# Changing an antibody against a KTSC domain-containing protein

The target, a KTSC domain-containing protein from a Candidatus Bathyarchaeota archaeon: MEKRNKSILPYQLIHVNSEAIKSAEYYYTDYRLRIVFKNNSCYDYEDVPAFMFEGLRTALSKGKFINKYILKGKFNHKYISHESRNN

The starting antibody Fv, with heavy chain (HC) and light chain (LC) each numbered sequentially: VH: QVQLVESGGGVVQPGRSLRLSCAASGFTSRKQADHWVRQAPGKGLEWVAVILLINGDKYYTDSVKGRFTISRDNSKNTLYLQMNTLRAEDTAVYYCARSEYNERRRGNVAMDVWGKGTTVTVSS VL: DIQMTQSPSSLSASVGDRVTITCRASQSILKDLNWYQQKPGKAPKLLIYAASNLESGVPSRFSGSGSGTDFTLTISSLQPEDFATYYCQQDFKQPWTFGGGTKVEIK

Predicted complex (target, then binder):
Amino acid sequence: MEKRNKSILPYQLIHVNSEAIKSAEYYYTDYRLRIVFKNNSCYDYEDVPAFMFEGLRTALSKGKFINKYILKGKFNHKYISHESRNN
Amino acid sequence: QVQLVESGGGVVQPGRSLRLSCAASGFTSRKQADHWVRQAPGKGLEWVAVILLINGDKYYTDSVKGRFTISRDNSKNTLYLQMNTLRAEDTAVYYCARSEYNERRRGNVAMDVWGKGTTVTVSS
Amino acid sequence: DIQMTQSPSSLSASVGDRVTITCRASQSILKDLNWYQQKPGKAPKLLIYAASNLESGVPSRFSGSGSGTDFTLTISSLQPEDFATYYCQQDFKQPWTFGGGTKVEIK
Repeated sequence: MEKRNKSILPYQLIHVNSEAIKSAEYYYTDYRLRIVFKNNSCYDYEDVPAFMFEGLRTALSKGKFINKYILKGKFNHKYISHESRNN
Repeated sequence: QVQLVESGGGVVQPGRSLRLSCAASGFTSRKQADHWVRQAPGKGLEWVAVILLINGDKYYTDSVKGRFTISRDNSKNTLYLQMNTLRAEDTAVYYCARSEYNERRRGNVAMDVWGKGTTVTVSS
Repeated sequence: DIQMTQSPSSLSASVGDRVTITCRASQSILKDLNWYQQKPGKAPKLLIYAASNLESGVPSRFSGSGSGTDFTLTISSLQPEDFATYYCQQDFKQPWTFGGGTKVEIK
């Protein structure tokens, strides 16, 4: 199954230089933020406003931003298996 | 239904301070954002400031940074704008407004509840 | 900062006309654009959120379209209560910014 074309299904992946977090991936049309942790667990955070991800992109400490705004932000979230991560 | 009522507007000299209040009725949400938006006489709308209820973080338009402080008393369900070092350019009707970025809005933060506004005039 | 340019700044129209107002963002905001209506002496009222979603209670003659940088508000058959000023606003990235407004006047 082909991964979506960036011109049709816009999303953005960033790498996080943090002890706890590897990467974050934001799906603009779904308001969904996918975080991969250093232990390789993956979670989708739901209904995250675009401006929060845009703030994350420009934050001096992306790990601190994610902890303060996303992890403590009380967003509904779901565990994502490795097989499902390419959806 | 949520209603917002601003108060505290008036006529002040440049360099003085003024504190606006916005009393809210109805429920609040952890995913609520409270805004101040102003409109100078005969001009368009300008977003001024926001406070996020989830964590209390505050953001401002550049022209008011360091002079204005947005804050909220959650126990009174009341939003404030402390305006210091006022300038003639701050003359406007000030509206409080509210947005909620929940599942129904799919994360959108459109301002769907507005107060009627309070007028601030800064003149010598 | 993301600048929002509305066109036209004003227009004259008759009841029953189809009215189209455009809004252009200085960079892509995907679909994070809202439309508001403001009548003289009144607070703004949300019409459309996320480019094309009609707010509850807003008549179906209002519609929005567009994505990226170019957005359109359409009133399919103008009614007497629709004479007002219309604003677009982006909520993609802070600071949130409004367009300059489009005043719709009776001809």

All structures and binding outcomes here are model predictions, not measurements.

## HC Y101F and LC F92E

What happens when these two aromatic residues change?

Predicted binding weakens sharply. HC Y101 in CDR-H3 lies against target P49, M52 and F75. LC F92 in CDR-L3 contacts target Y28, A50 and E54, and its backbone hydrogen-bonds to that of F51. The candidate has no reliable pose. A carboxylate beside target E54 may be repelled, but neither change is isolated.

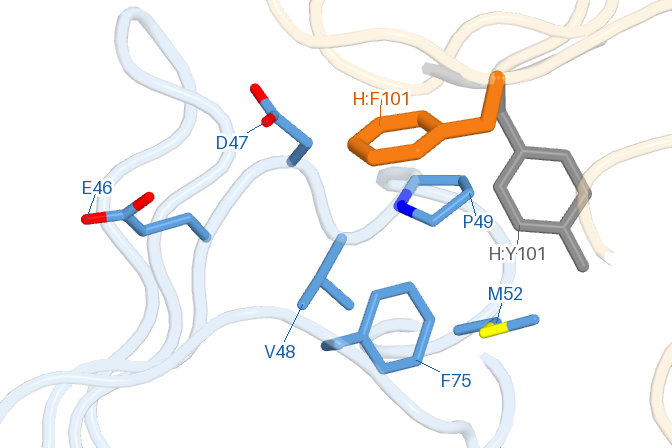
HC Y101F on the earlier pose near target P49, M52 and F75, with the old side chain gray, the new orange and the target blue. Each close-up shows one of several predicted models, with close polar atoms joined by dashes; the text goes by what most predictions agree on, which may be fewer bonds.

## HC L52Y

How does tyrosine fare in CDR-H2?

The candidate is much less likely to bind, by the model, which cannot place it confidently. HC L52 rests on target F51, where a larger, rigid ring probably fits poorly.

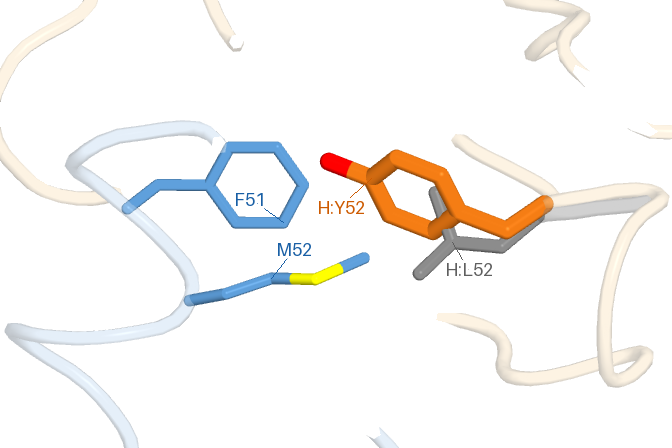
HC L52Y on the earlier pose, beside target F51 and M52.

## HC G107A

What does one added methyl group do in CDR-H3?

It is predicted to be very damaging. HC G107 only grazes target Y31, D47 and P49, yet alanine leaves no dependable pose. Space may be tight, or the loop may need a backbone shape that favors glycine.

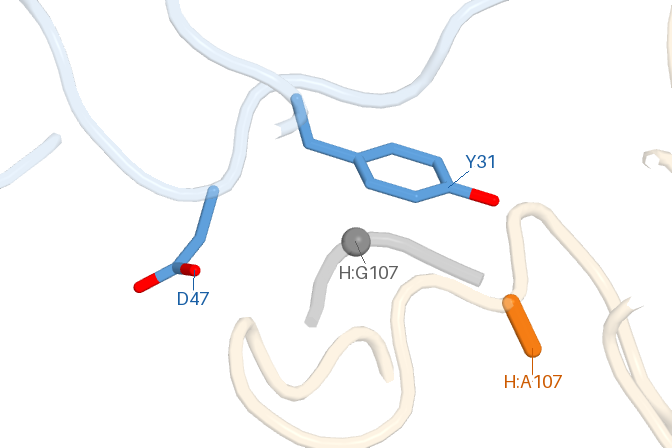
HC G107A on the earlier pose, near target Y31 and D47.

## HC I54M and HC Y101V

What follows from methionine in CDR-H2 and valine in CDR-H3?

Computed binding drops steeply, and the pose becomes uncertain. HC I54 sits against target G73. Valine probably cannot span target P49, M52 and F75 as HC Y101 does, though either change could be responsible.

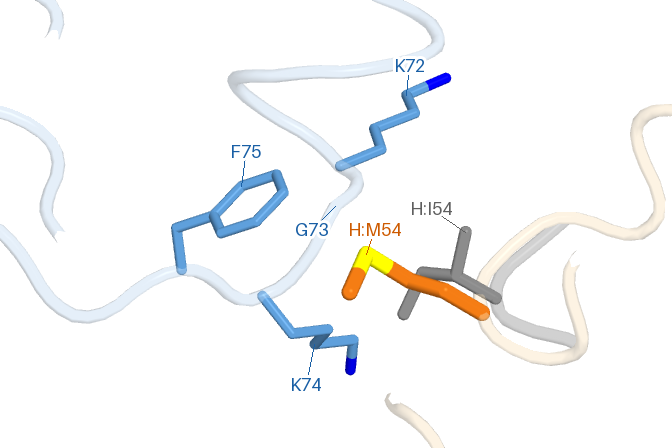
HC I54M on the earlier pose, by target K72, G73, K74 and F75.

## HC N102T, HC N108E and LC F92L

How do these changes in the two CDR3 loops combine?

Predicted affinity is far lower, with no convincing complex. HC N102 and N108 merely brush target D47 and Y31, respectively, whereas LC F92 makes substantial contact around target A50. The loss cannot be assigned to one change.

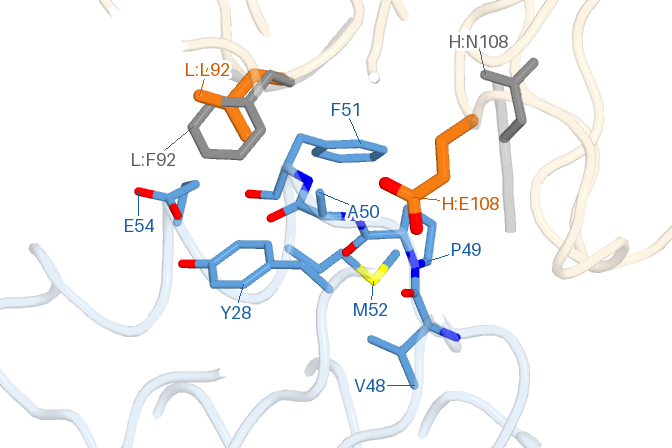
HC N108E and LC F92L on the earlier pose, with target Y28, A50, F51 and E54.

## LC D91G

What if this CDR-L3 aspartate loses its side chain?

The change is predicted to weaken binding greatly, leaving no settled pose. LC D91 hardly meets target F51, so its contacts do not explain this. It may support the loop's shape.

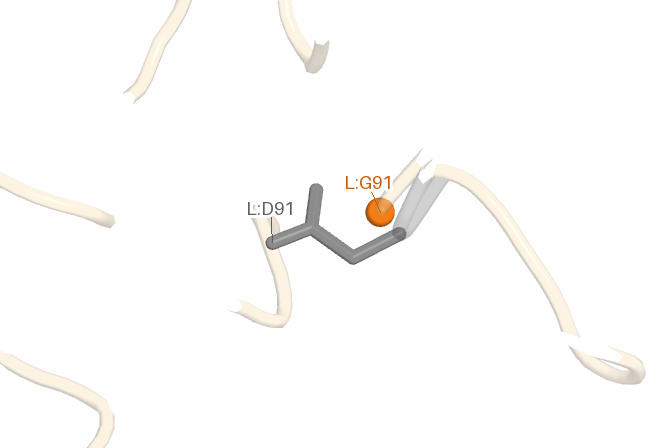
LC D91G on the earlier pose, with no target residue close enough to draw.

## HC N55I and LC L30V

What do branched side chains do in CDR-H2 and CDR-L1?

Computed binding goes up greatly, and both changes enter the working design. HC N55 lies against target Y69, while isoleucine also reaches K68 on the same helix. LC V30 keeps leucine's contacts with target P10 and Y28. HC R30 now comes near the like-charged target K74. Added nonpolar contact or a snugger valine could explain the gain, but neither is tested alone.

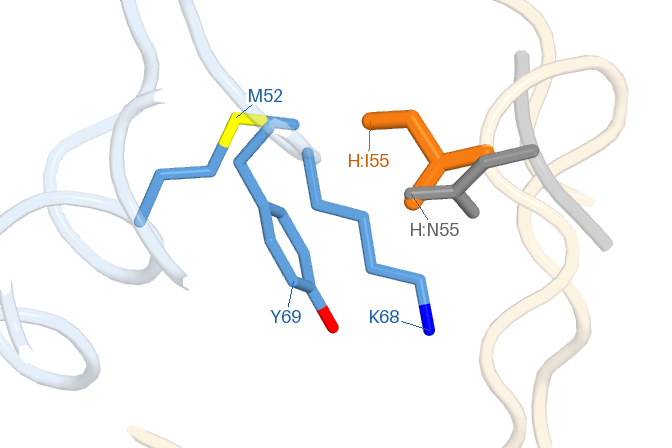
HC N55I beside target M52, K68 and Y69.

## HC Y59E, HC G107F and LC K31S

What results from changing CDR-H2, CDR-H3 and CDR-L1 together?

The model finds binding far less likely and offers no trustworthy pose. HC Y59 hydrogen-bonds to target Y69. LC K31 bonds to the backbone of target T29 and lies along T29 and Y31. Shorter replacements may lose these contacts, and a ring at HC 107 may alone suffice, given the alanine result.

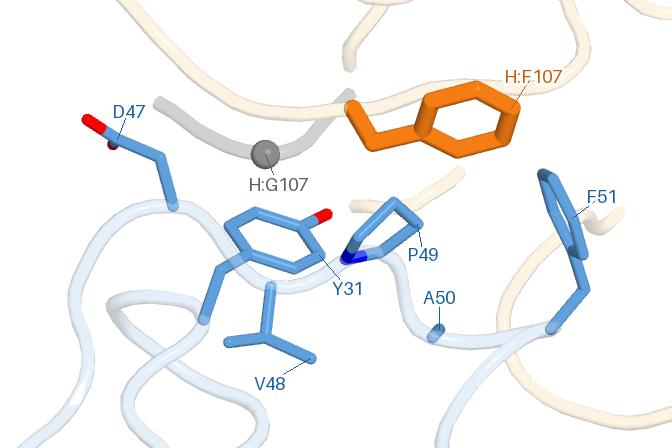
HC G107F among target Y31, D47, P49 and F51.

## LC Q94L

How does leucine compare with glutamine in CDR-L3?

It is predicted to be tolerated, with binding about level, and is not kept. Leucine turns a glancing contact with target F51 into packing, but HC K31 loses a hydrogen bond to the backbone of target K74. The effects may cancel.

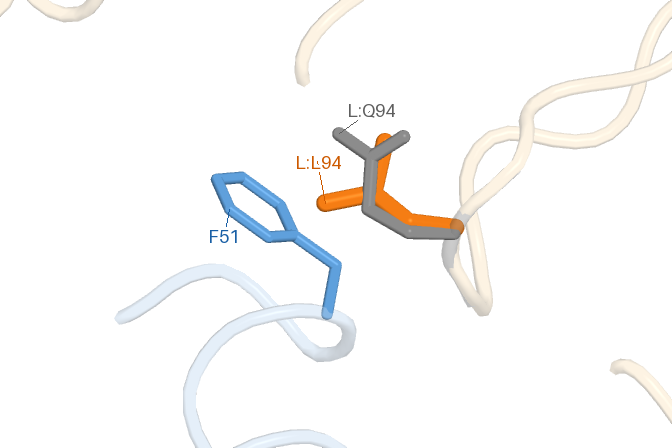
LC Q94L next to target F51.

## HC G107K

What does a flexible, positive side chain do here?

Predicted affinity falls a long way, and no firm pose emerges. Glycine skims target Y31 and D47 through P49. Although lysine could in principle pair with D47, the result again suggests that this position accommodates side chains poorly.

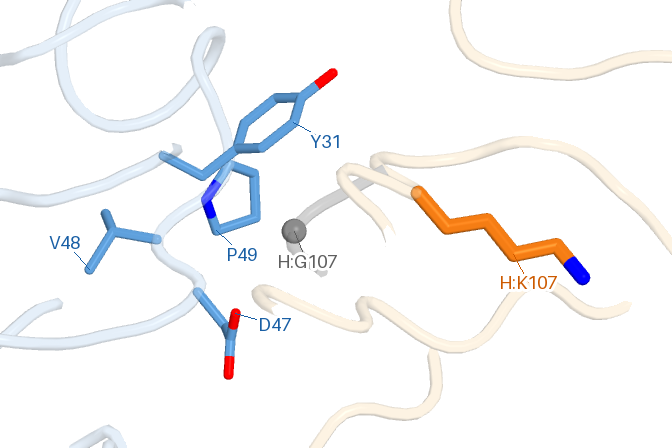
HC G107K on the earlier pose, near target Y31, D47, V48 and P49.

## HC I55N and LC F92L

What comes of restoring asparagine while putting leucine in CDR-L3?

Computed binding is essentially unchanged, so the working design stays. HC N55 still meets target K68 and Y69. LC L92 keeps target Y28 and the backbone bond to F51, but gives up A50 and E54. Elsewhere, HC R30 bonds to the backbone of target K72 and HC I54 settles against G73, while HC K31 loses its bond to K74. Neither HC I55 nor LC F92 appears indispensable here.

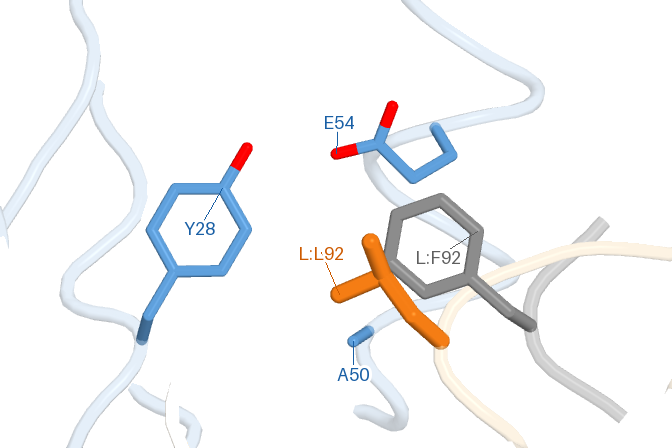
LC F92L with target Y28, A50 and E54.

## HC A33L

What does a larger side chain do in CDR-H1?

It is predicted to strengthen binding and joins the working design. Alanine makes no consistent contact, whereas leucine reaches target F51, probably filling a gap beside the ring. HC R106 also gains a hydrogen bond to the backbone of target D30, while HC K31 loses contact with F75.

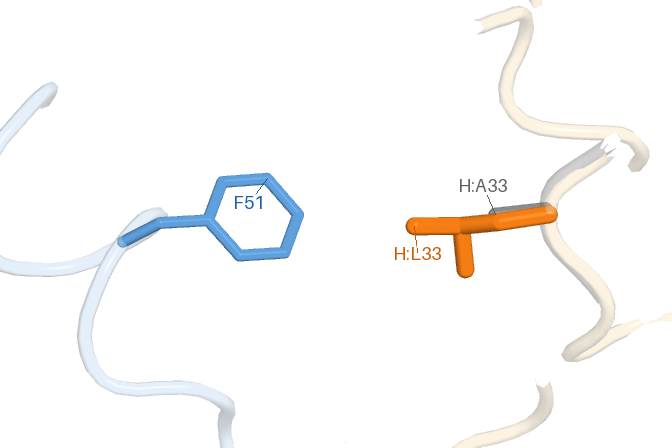
HC A33L beside target F51.

## HC Y101L, HC G107A and HC N108F

How does CDR-H3 respond to three changes at once?

Computed binding goes down heavily. HC L101 retains target P49 but loses M52 and F75, and HC A107 makes no stable contact. HC F108 does gain packing against target Y31. However, HC R106 loses its bond to target D30, HC V109 leaves P49, and LC K31 no longer lies against T29. This suggests that the loop sits differently, with no single change to blame.

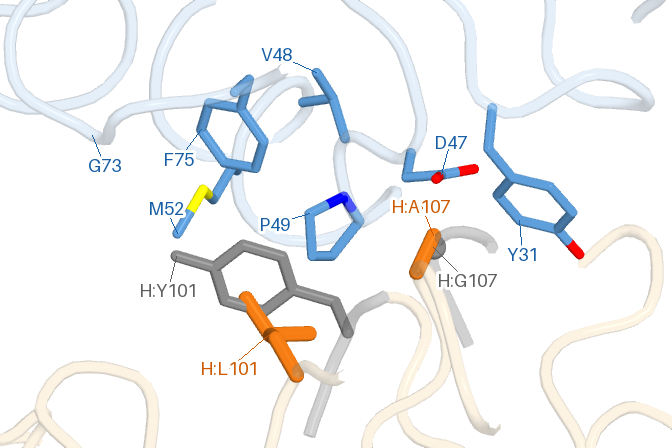
HC Y101L and HC G107A with target Y31, P49, M52 and F75.

## HC L52F

How does a ring without a hydroxyl fare here?

Predicted affinity is lower. Phenylalanine meets target F51 and Y69 just as leucine does, so the contacts alone give no reason. Together with the tyrosine result, this suggests that leucine's size and shape fit better.

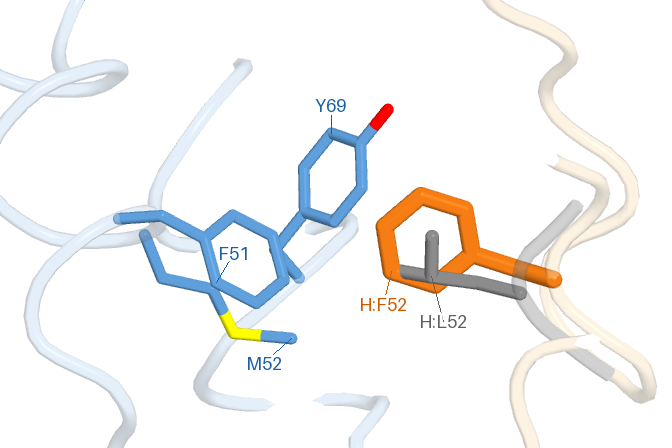
HC L52F among target F51, M52 and Y69.

## HC I54L and HC Y101F

What do two conservative changes do?

Together they are predicted to weaken binding. HC L54 packs against target G73 and F75, where isoleucine now only skirts K72 through K74. HC F101 keeps tyrosine's partners. Yet HC D57 loses its salt bridge to target K68, and HC Y59 its hydrogen bond to Y69. These polar losses may outweigh the new packing.

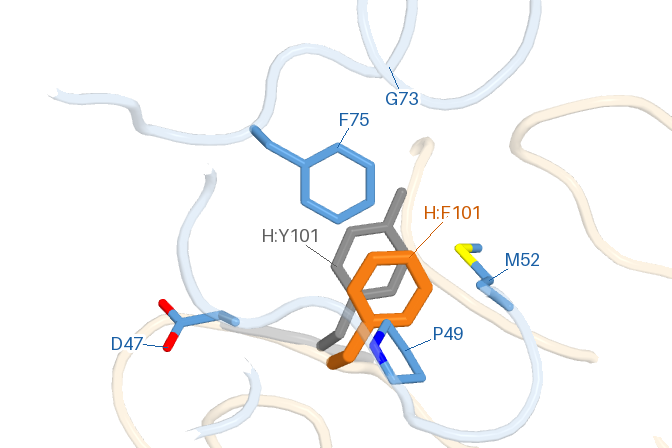
HC Y101F near target P49, M52 and F75.

## HC D57S

What happens when this CDR-H2 charge is removed?

Predicted affinity holds about steady, and the working design keeps aspartate. Serine replaces the salt bridge to target K68 with a hydrogen bond, and still bonds to and rests against Y69. Hydrogen bonding seems to matter more here than charge.

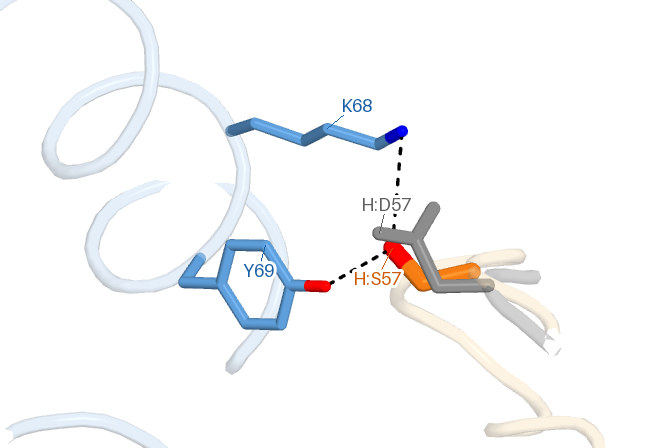
HC D57S with target K68 and Y69.

## HC I55N, HC N108D and LC K31E

What follows when restoring asparagine accompanies two new acids?

The combination is predicted to be severely damaging, and the pose is unresolved. HC I55 now contacts target M52, K68, Y69 and G73. HC N108 brushes target Y31, and LC K31 engages T29 and Y31. The acids may be unwelcome near target D30 and D47, though their separate effects are unknown.

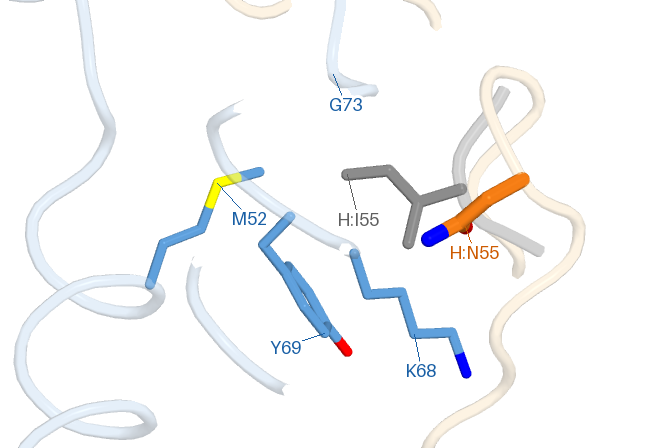
HC I55N on the earlier pose, by target M52, K68, Y69 and G73.

## HC I55N, HC N102G and LC Q94L

What if asparagine returns alongside glycine in CDR-H3 and leucine in CDR-L3?

This candidate is more likely to bind, by the model, and all three changes are kept. HC N55 retains only target K68 from isoleucine's contacts. HC G102 grazes target D47, as asparagine did, and LC L94 moves in against F51. Fuller enclosure of F51 or a freer CDR-H3 may help, but LC Q94L alone was neutral earlier, so the credit is unclear.

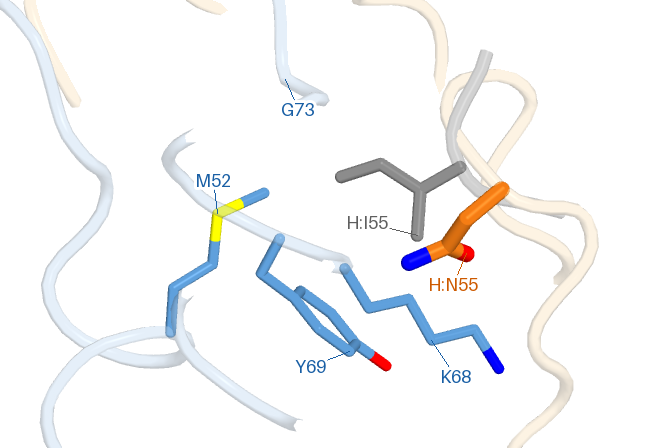
HC I55N near target M52, K68, Y69 and G73.

## What this target wants

The best design overall carries HC A33L, HC N102G, LC L30V and LC Q94L, with HC 55 back at asparagine. Its interface is confidently modelled, and its predicted affinity is far higher than the starting antibody's.

Its sequence: VH: QVQLVESGGGVVQPGRSLRLSCAASGFTSRKQLDHWVRQAPGKGLEWVAVILLINGDKYYTDSVKGRFTISRDNSKNTLYLQMNTLRAEDTAVYYCARSEYGERRRGNVAMDVWGKGTTVTVSS VL: DIQMTQSPSSLSASVGDRVTITCRASQSIVKDLNWYQQKPGKAPKLLIYAASNLESGVPSRFSGSGSGTDFTLTISSLQPEDFATYYCQQDFKLPWTFGGGTKVEIK

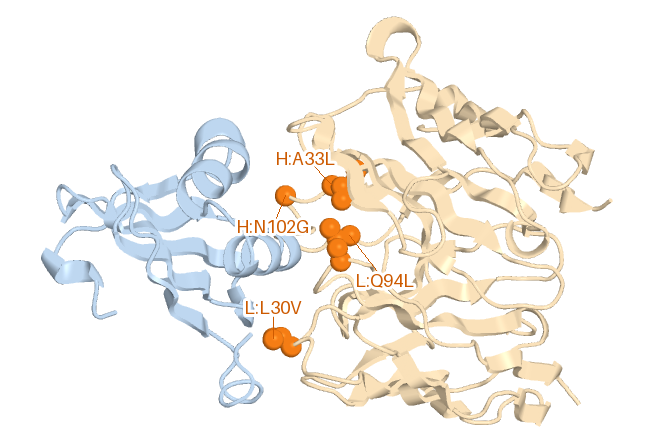
The final complex, with the target pale blue, the antibody pale orange and side chains differing from the start as orange spheres.

The predictions favor surrounding target F51 with nonpolar side chains: HC L33, L52 and V109, and LC L94 and W96. Beside them, HC Y101 spans target P49, M52 and F75, and every candidate replacing it fares worse, though always with other changes. LC F92 covers target Y28 and bonds through its backbone to F51, with leucine tolerated in one combination. LC V30 supplies compact packing against target L9 and Y28.

Around this core, the model favors polar partners. HC D57 and Y59 engage the target's K68 and Y69 helix, and serine also serves at HC 57. LC K31 and D32 hydrogen-bond to target T29 and Y31, respectively, while HC R106 bonds to the D30 backbone and forms a salt bridge with D47.

The predictions argue against rings at HC 52, replacing HC G107, and glycine at LC 91. More tentatively, they disfavor acids at HC 108, LC 31 and LC 92. Even a residue with little target contact can be important to predicted binding.